# Mutating an antibody Fv against Enhancer of rudimentary homolog

The target, Enhancer of rudimentary homolog: MSHTILLLQPTDNIESRSWSDYENTTECLEGICRVYEEYLKKKVPAQNEITYDISHLFEFIDDLKDLSMLVLDNTTYTYVPHNKQYVKESIYKLMNNRLNNQH

The starting Fv: VH: QVQLVQSGAEVKKPGASVKVSCKASGYTFTYHDINWVRQAPRQGLEWMGMILLYIDETRYAQKFKDRVTMTRDTSTSTVYMELSSLRSEDTAVYYCARSALMRGGKWMIDYWGQGTLVTVSS VL: DIVMTQTPLSLSVTPGQPASISCRSSESLLDSKGNNWLYWYLHKPGQPPQLLIYLVSNRASGVPDRFSGSGSGTDFTLKISRVEAEDVGVYYCMQILQLPFTFGGGTKVEIK

Computed backbone of the complex, before any changes:
């Protein structure tokens, strides 16, 4: 379990900066997906379910001014920063987890 | 529009290798995975493996693990499948097929190439 | 490997009549989140395979509503309420719960 801090700046406006924290990295990645899902709810007429291609989520992340994850290293008690590339790779792996048990 | 265009038909002798190409267009190449599926004459569909393009990793069916190699060339948006030590039973139409991963519990192979006939004969 | 068994091997159907295809898996396709990872594909002559149904019962885009899927666990069914000439081809079920992904043996549908 690695405490994780999400740093988000959606637009060029510095006042758009926000942060949130999560008990682990997986919950943080799910939180990022929810950020996109809330954006979709505002842009589209009300839907009972939200579905989207992973490529559209990645494009959304690319368009954010800034996005960073700070992951607690339990051996050093320091937070290790990770960029958008790490976030996208981690989401990709999370959504393909059935494929992680290669022989 | 999403399109997968495969290389042309090939005739090979037993023991040789074949390398089939699959050129993708109409989408961001590395954001989707490519599967390879074959169909031997008068037989069903057989999944051979896939390449996870975003992380450049492969997953092979055990049956093909020692003979198949799947690679990518991001500069040309092309995936390759190479099958070595060919036997007559490898005569088949080989398809590349893109899989879409959808948030919300959906996964599907959504687009297929036109197929490449590989004939292995002595 | 999960073995997928389809029945019947072939169907000869009078136009406008219903058809039903069965698919049985050697292991449950139900995951811990309640999804059954079962798909149906149609392989028409001269064309690549096309997706009909994903996750048991959801029609792919552009698929007519005469196609429906049902089932859970190890037993699944594809139904065509009124078979048309364009429905001719070989139907395959496919599982993607675990590697390797596997197809059923196929069911050839023909018009009488």

The site was largely helical. In the starting model, the heavy chain met a target loop around Tyr52, nearby acidic residues including Glu30 and Glu37, and a surface formed by Phe58, Tyr92 and Met95. The light chain lay against target Arg98, and both chains touched target Leu99.

Heavy and light chain residues carry the prefixes H: and L:, while target residues have none. Numbering is sequential along each chain. All structures and binding effects described here, however plausible, were computed rather than measured.

## 1. L:Leu99Ile

L:Leu99Ile left the modelled interaction about as strong as in the starting design, which was retained. Either side chain at this CDR-L3 position rested against target Leu99, suggesting that this hydrophobic contact tolerated a change in branching.

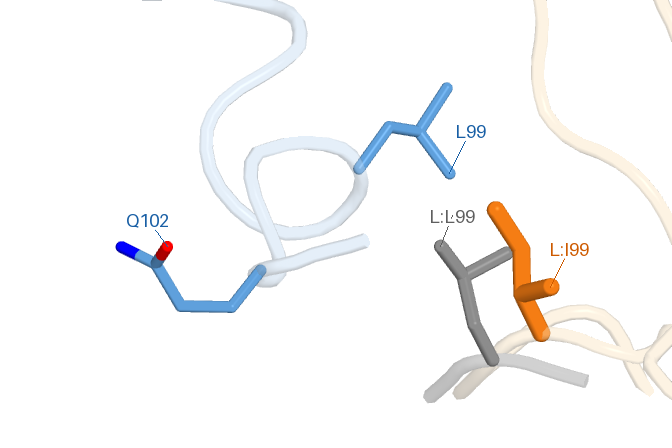
L:Leu99Ile, with the old side chain in gray, the new one in orange, and target Leu99 and Gln102 in blue. Here and below, any dashes link polar atoms that lie close in one sampled model; only those that persist from model to model count as bonds in the text.

## 2. H:Arg103Val

The candidate carrying H:Arg103Val roughly matched the starting design in silico and was not kept. In CDR-H3, arginine had formed salt bridges with Glu30 and Glu37 and lain against Cys33, Tyr52 and Met95. Valine preserved only the packing and backbone hydrogen bond with Tyr52. The contacts did not explain why so much could be lost at so little cost.

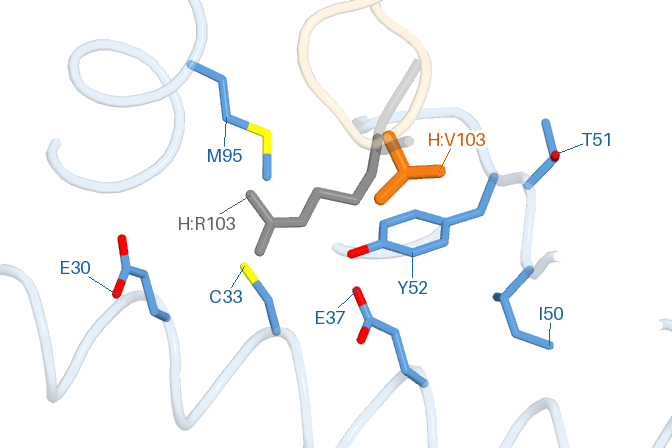
H:Arg103Val with target Glu30, Cys33, Glu37, Tyr52 and Met95.

## 3. H:Asp33Ile

With H:Asp33Ile, the modelled interaction became weaker. The CDR-H1 aspartate had hydrogen-bonded to Tyr92, whereas isoleucine hardly reached that residue. A carboxylate can accept a hydrogen bond from a tyrosine hydroxyl and a hydrocarbon cannot, which probably accounted for the decline.

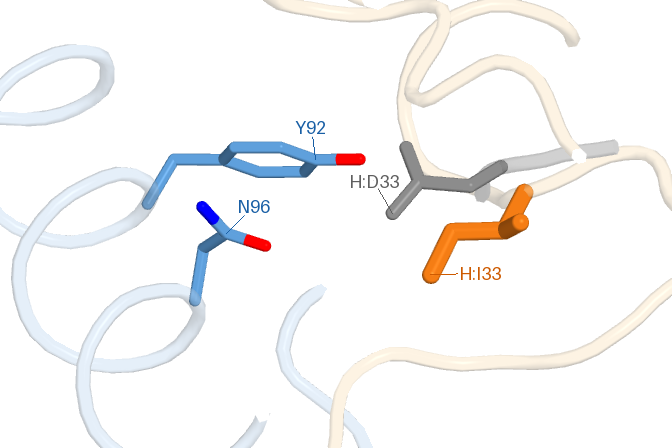
H:Asp33Ile with target Tyr92 and Asn96.

## 4. H:Arg103Leu

H:Arg103Leu made no appreciable difference in silico, so the starting design stood. Leucine lay against Tyr52 but gave up arginine's other contacts, including the backbone hydrogen bond. As with valine, the salt bridges appeared dispensable in this background.

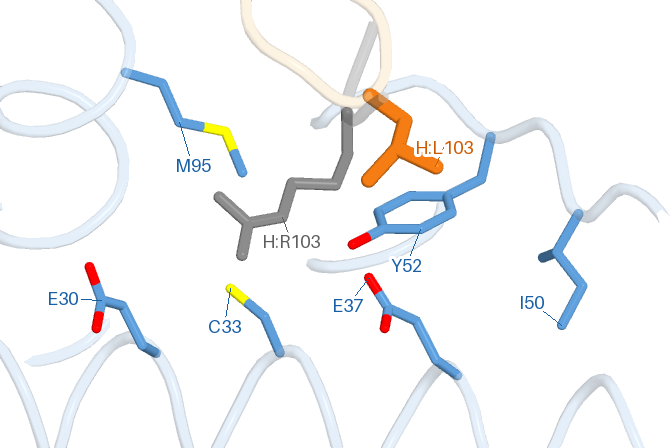
H:Arg103Leu with target Glu30, Glu37, Tyr52 and Met95.

## 5. L:Ile96Gly

L:Ile96Gly made the modelled interaction far stronger, and this candidate became the best design so far. The CDR-L3 residue bonded to Arg98 through its backbone both before and after the mutation. The changes lay elsewhere: H:Thr28 gained a hydrogen bond to Glu59, H:Tyr31 settled against Glu59 and H:Leu101 against Tyr92, while H:Lys106 left Thr51. Removing the side chain may have relieved crowding or freed the backbone, letting the whole Fv seat better.

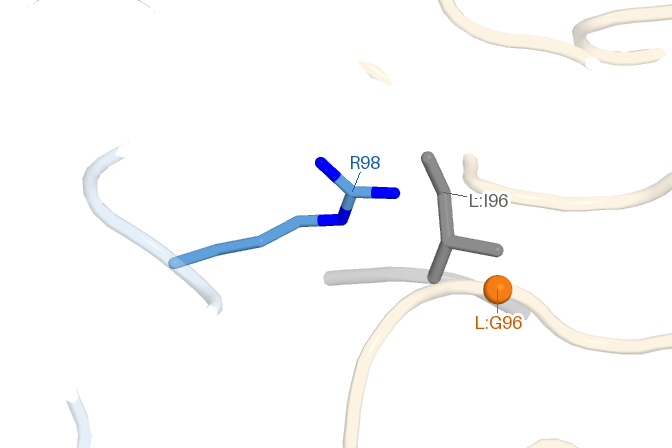
L:Ile96Gly with target Arg98.

## 6. H:Met50Leu

Added to the design carrying L:Gly96, H:Met50Leu underperformed in silico. The CDR-H2 methionine had packed against target Leu99, which leucine only grazed. H:Leu101 also lost contact with Tyr92 and Asn96, although H:Leu52 now met Tyr92. The reach of an unbranched, flexible side chain seemed to matter here.

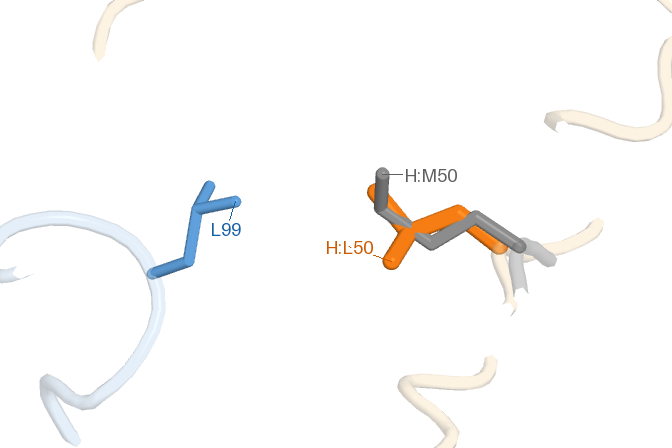
H:Met50Leu with target Leu99.

## 7. H:Arg103Ile

H:Arg103Ile gave a weaker modelled interaction than the best design so far. Isoleucine kept the packing and backbone bond with Tyr52 but lost the salt bridges and the contacts with Cys33 and Met95. In CDR-H1, contacts with Glu59 and Lys88 also disappeared. Lost charge alone was an incomplete explanation, since valine and leucine had been tolerated; arginine may have mattered more once L:Gly96 was present.

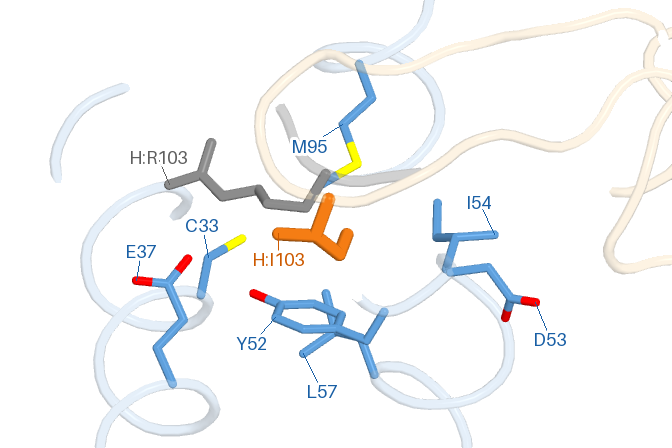
H:Arg103Ile with target Cys33, Glu37, Tyr52 and Met95.

## 8. L:Trp37Leu

The L:Trp37Leu candidate was about level with the best design so far in silico and was set aside. The CDR-L1 tryptophan had lain against Arg98, while leucine found no lasting partner. Heavy chain contacts shifted too, with H:Arg59 reaching His103 and H:Ala100 reaching Asp53, but H:Met102 leaving Tyr52. Gains and losses may have balanced.

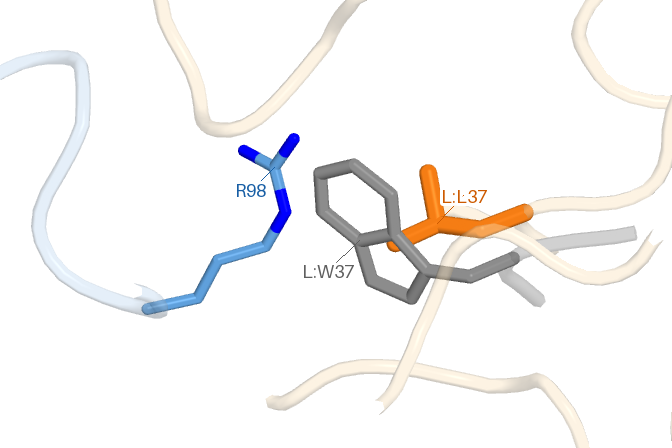
L:Trp37Leu with target Arg98.

## 9. H:Thr28Lys

H:Thr28Lys weakened the modelled interaction. Threonine in CDR-H1 had hydrogen-bonded to Glu59, but lysine merely brushed Glu59 and Asp62, and H:His32 lost its hydrogen bond to Ser55. Despite its complementary charge, lysine formed no salt bridge, perhaps because its long, mobile side chain placed the amino group poorly.

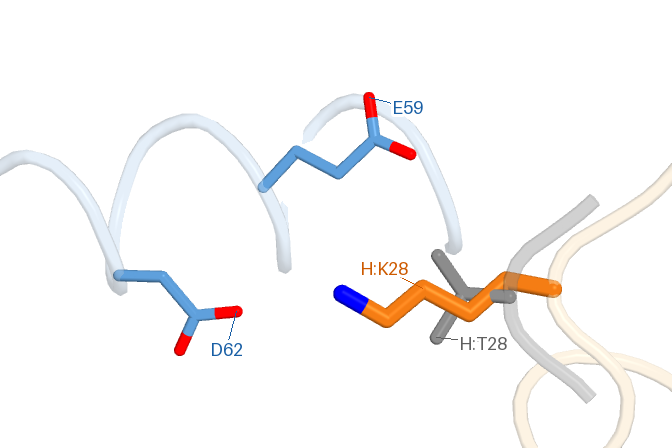
H:Thr28Lys with target Glu59 and Asp62.

## 10. L:Gly96Phe

L:Gly96Phe underperformed the best design so far by a wide margin in silico. Phenylalanine kept the backbone bond to Arg98 and even added packing against it. However, H:Trp107 lost contact with Arg98, H:Thr28 with Glu59, and H:Leu101 with Tyr92. Bulk here apparently bought a local contact at the expense of the heavy chain's fit.

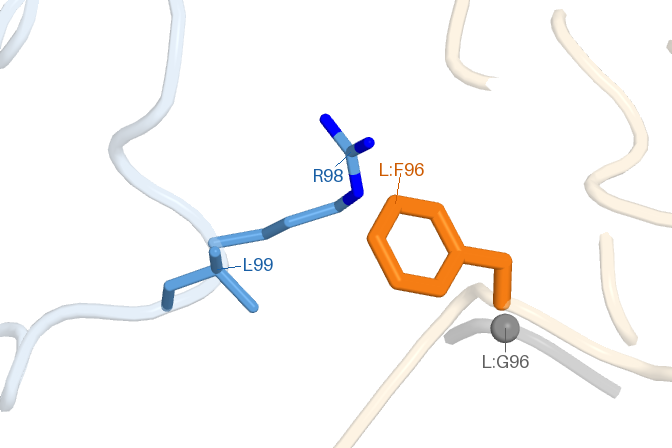
L:Gly96Phe with target Arg98 and Leu99.

## 11. H:Arg103Lys

After H:Arg103Lys, the modelled interaction was essentially unchanged, and arginine was retained. Lysine preserved the salt bridge to Glu37 and the packing and backbone bond with Tyr52. It lost Glu30, Cys33 and Met95 but added a hydrogen bond to the backbone of Ile50. Another long, positive side chain thus seemed an adequate substitute.

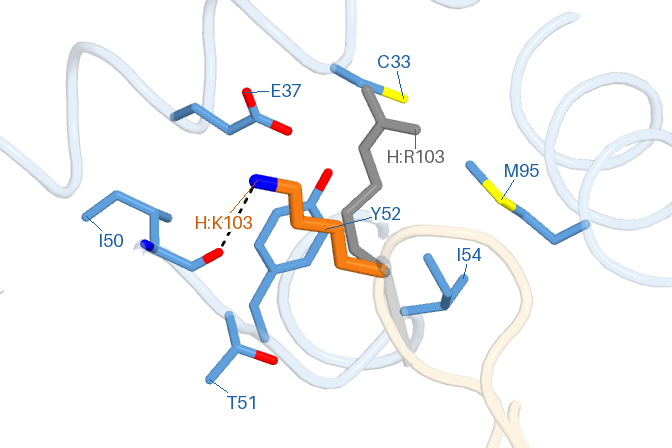
H:Arg103Lys with target Glu37, Ile50, Tyr52 and Met95.

## 12. H:Tyr54Phe

H:Tyr54Phe outperformed the best design so far in silico and was carried forward alongside L:Ile96Gly. The CDR-H2 ring still lay against Phe58, Lys88, Glu89 and Tyr92, but it no longer touched Gln85 or hydrogen-bonded to Gln85 and Lys88. Burying a hydroxyl means stripping away its water, and those bonds may not have repaid that cost. The contacts alone did not establish the reason.

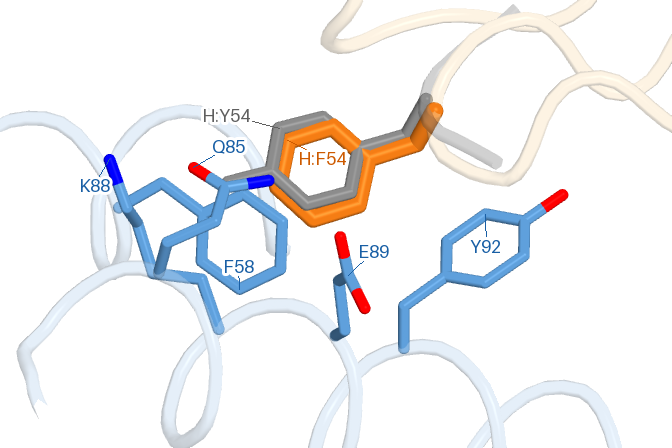
H:Tyr54Phe with target Phe58, Gln85, Lys88, Glu89 and Tyr92.

## 13. H:Arg103Ile

H:Arg103Ile, now made in the presence of H:Phe54, again weakened the modelled interaction. Isoleucine touched Thr51 and Tyr52 and kept the backbone bond, but lost Glu30, Glu37, Cys33 and Met95. This time no contacts changed elsewhere, pointing to a local cost in designs carrying L:Gly96.

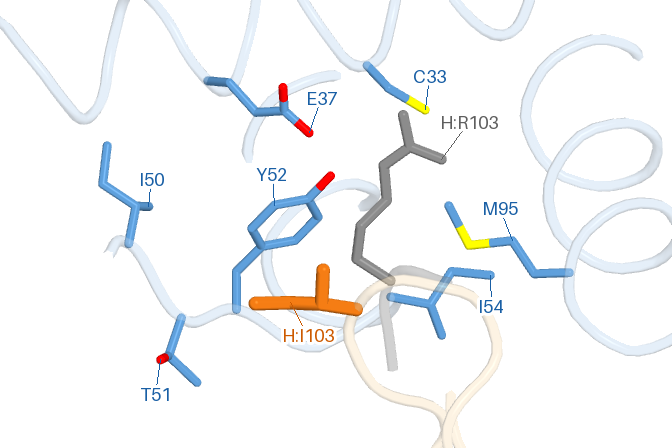
H:Arg103Ile with target Cys33, Glu37, Thr51, Tyr52 and Met95.

## 14. H:Tyr31Val

The H:Tyr31Val candidate underperformed in silico. The CDR-H1 tyrosine had spanned Ser55, Phe58 and Glu59 while hydrogen-bonding to Asp62 and Lys88. Valine reached only Ile54, Ser55 and Phe58, and neighbouring H:His32 lost its hold on Ser55. This position probably benefited from a long side chain with a polar tip, though the mutation did not separate those features.

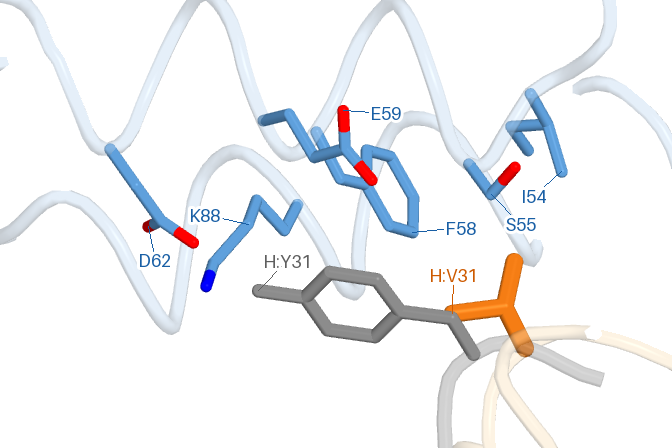
H:Tyr31Val with target Ile54, Ser55, Phe58, Glu59, Asp62 and Lys88.

## 15. L:Gly96Trp

With L:Gly96Trp, the modelled interaction became much weaker. Tryptophan touched target Leu99 but lost the backbone hydrogen bond to Arg98. Taken with isoleucine and phenylalanine, which both made that bond yet trailed glycine badly, it suggested that bulk was the common problem.

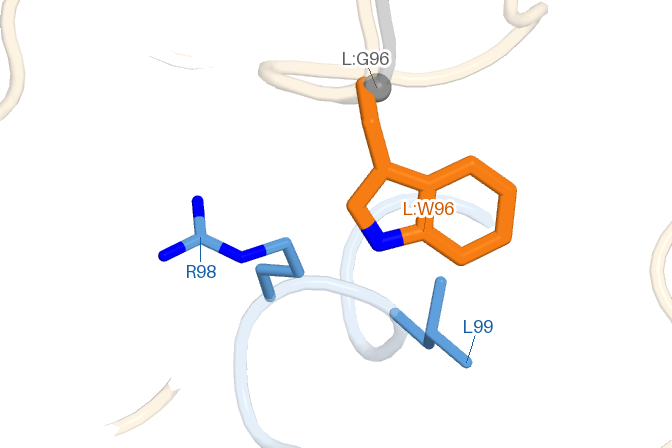
L:Gly96Trp with target Arg98 and Leu99.

## The final design and what the target wanted

The best design overall was L:Ile96Gly + H:Tyr54Phe. It far outperformed the starting Fv in silico, and its interface was predicted with confidence.

Its sequence: VH: QVQLVQSGAEVKKPGASVKVSCKASGYTFTYHDINWVRQAPRQGLEWMGMILLFIDETRYAQKFKDRVTMTRDTSTSTVYMELSSLRSEDTAVYYCARSALMRGGKWMIDYWGQGTLVTVSS VL: DIVMTQTPLSLSVTPGQPASISCRSSESLLDSKGNNWLYWYLHKPGQPPQLLIYLVSNRASGVPDRFSGSGSGTDFTLKISRVEAEDVGVYYCMQGLQLPFTFGGGTKVEIK

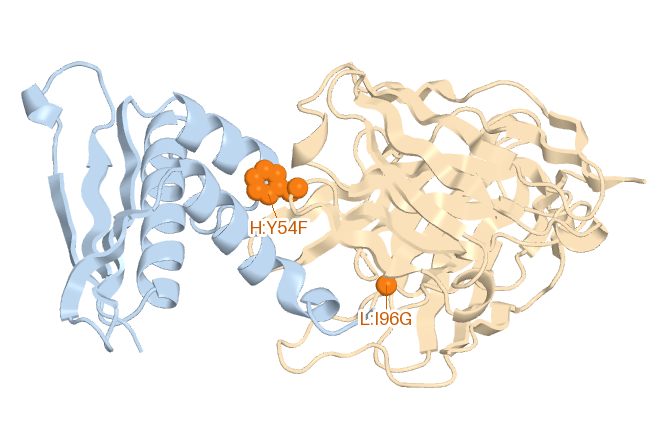
The whole final complex, with the target in pale blue, the binder in pale orange and the mutations L:Ile96Gly + H:Tyr54Phe as orange spheres.

The predictions favored, above all, glycine at L:96, where the backbone bonded to Arg98 and the large hydrophobic side chains tried fared far worse. At H:54 they favored a plain aromatic ring against Phe58 and Tyr92. Polar groups were preferred in CDR-H1, with H:Tyr31 facing Asp62 and Lys88 and H:Asp33 facing Tyr92. Against target Leu99, methionine was favored over leucine at H:50, whereas either leucine or isoleucine served at L:99. Beside Arg98, L:Trp37 could give way to leucine.

CDR-H3 held Ile54 and Tyr52 through the backbones of H:Leu101 and H:Arg103. With L:Gly96 in place, the predictions favored arginine or lysine at H:103, within reach of Glu37, over isoleucine. The other changes they argued against were bulk at L:96, aliphatic replacements at H:31 and H:33, and lysine in place of H:Thr28, despite the acidic residues nearby.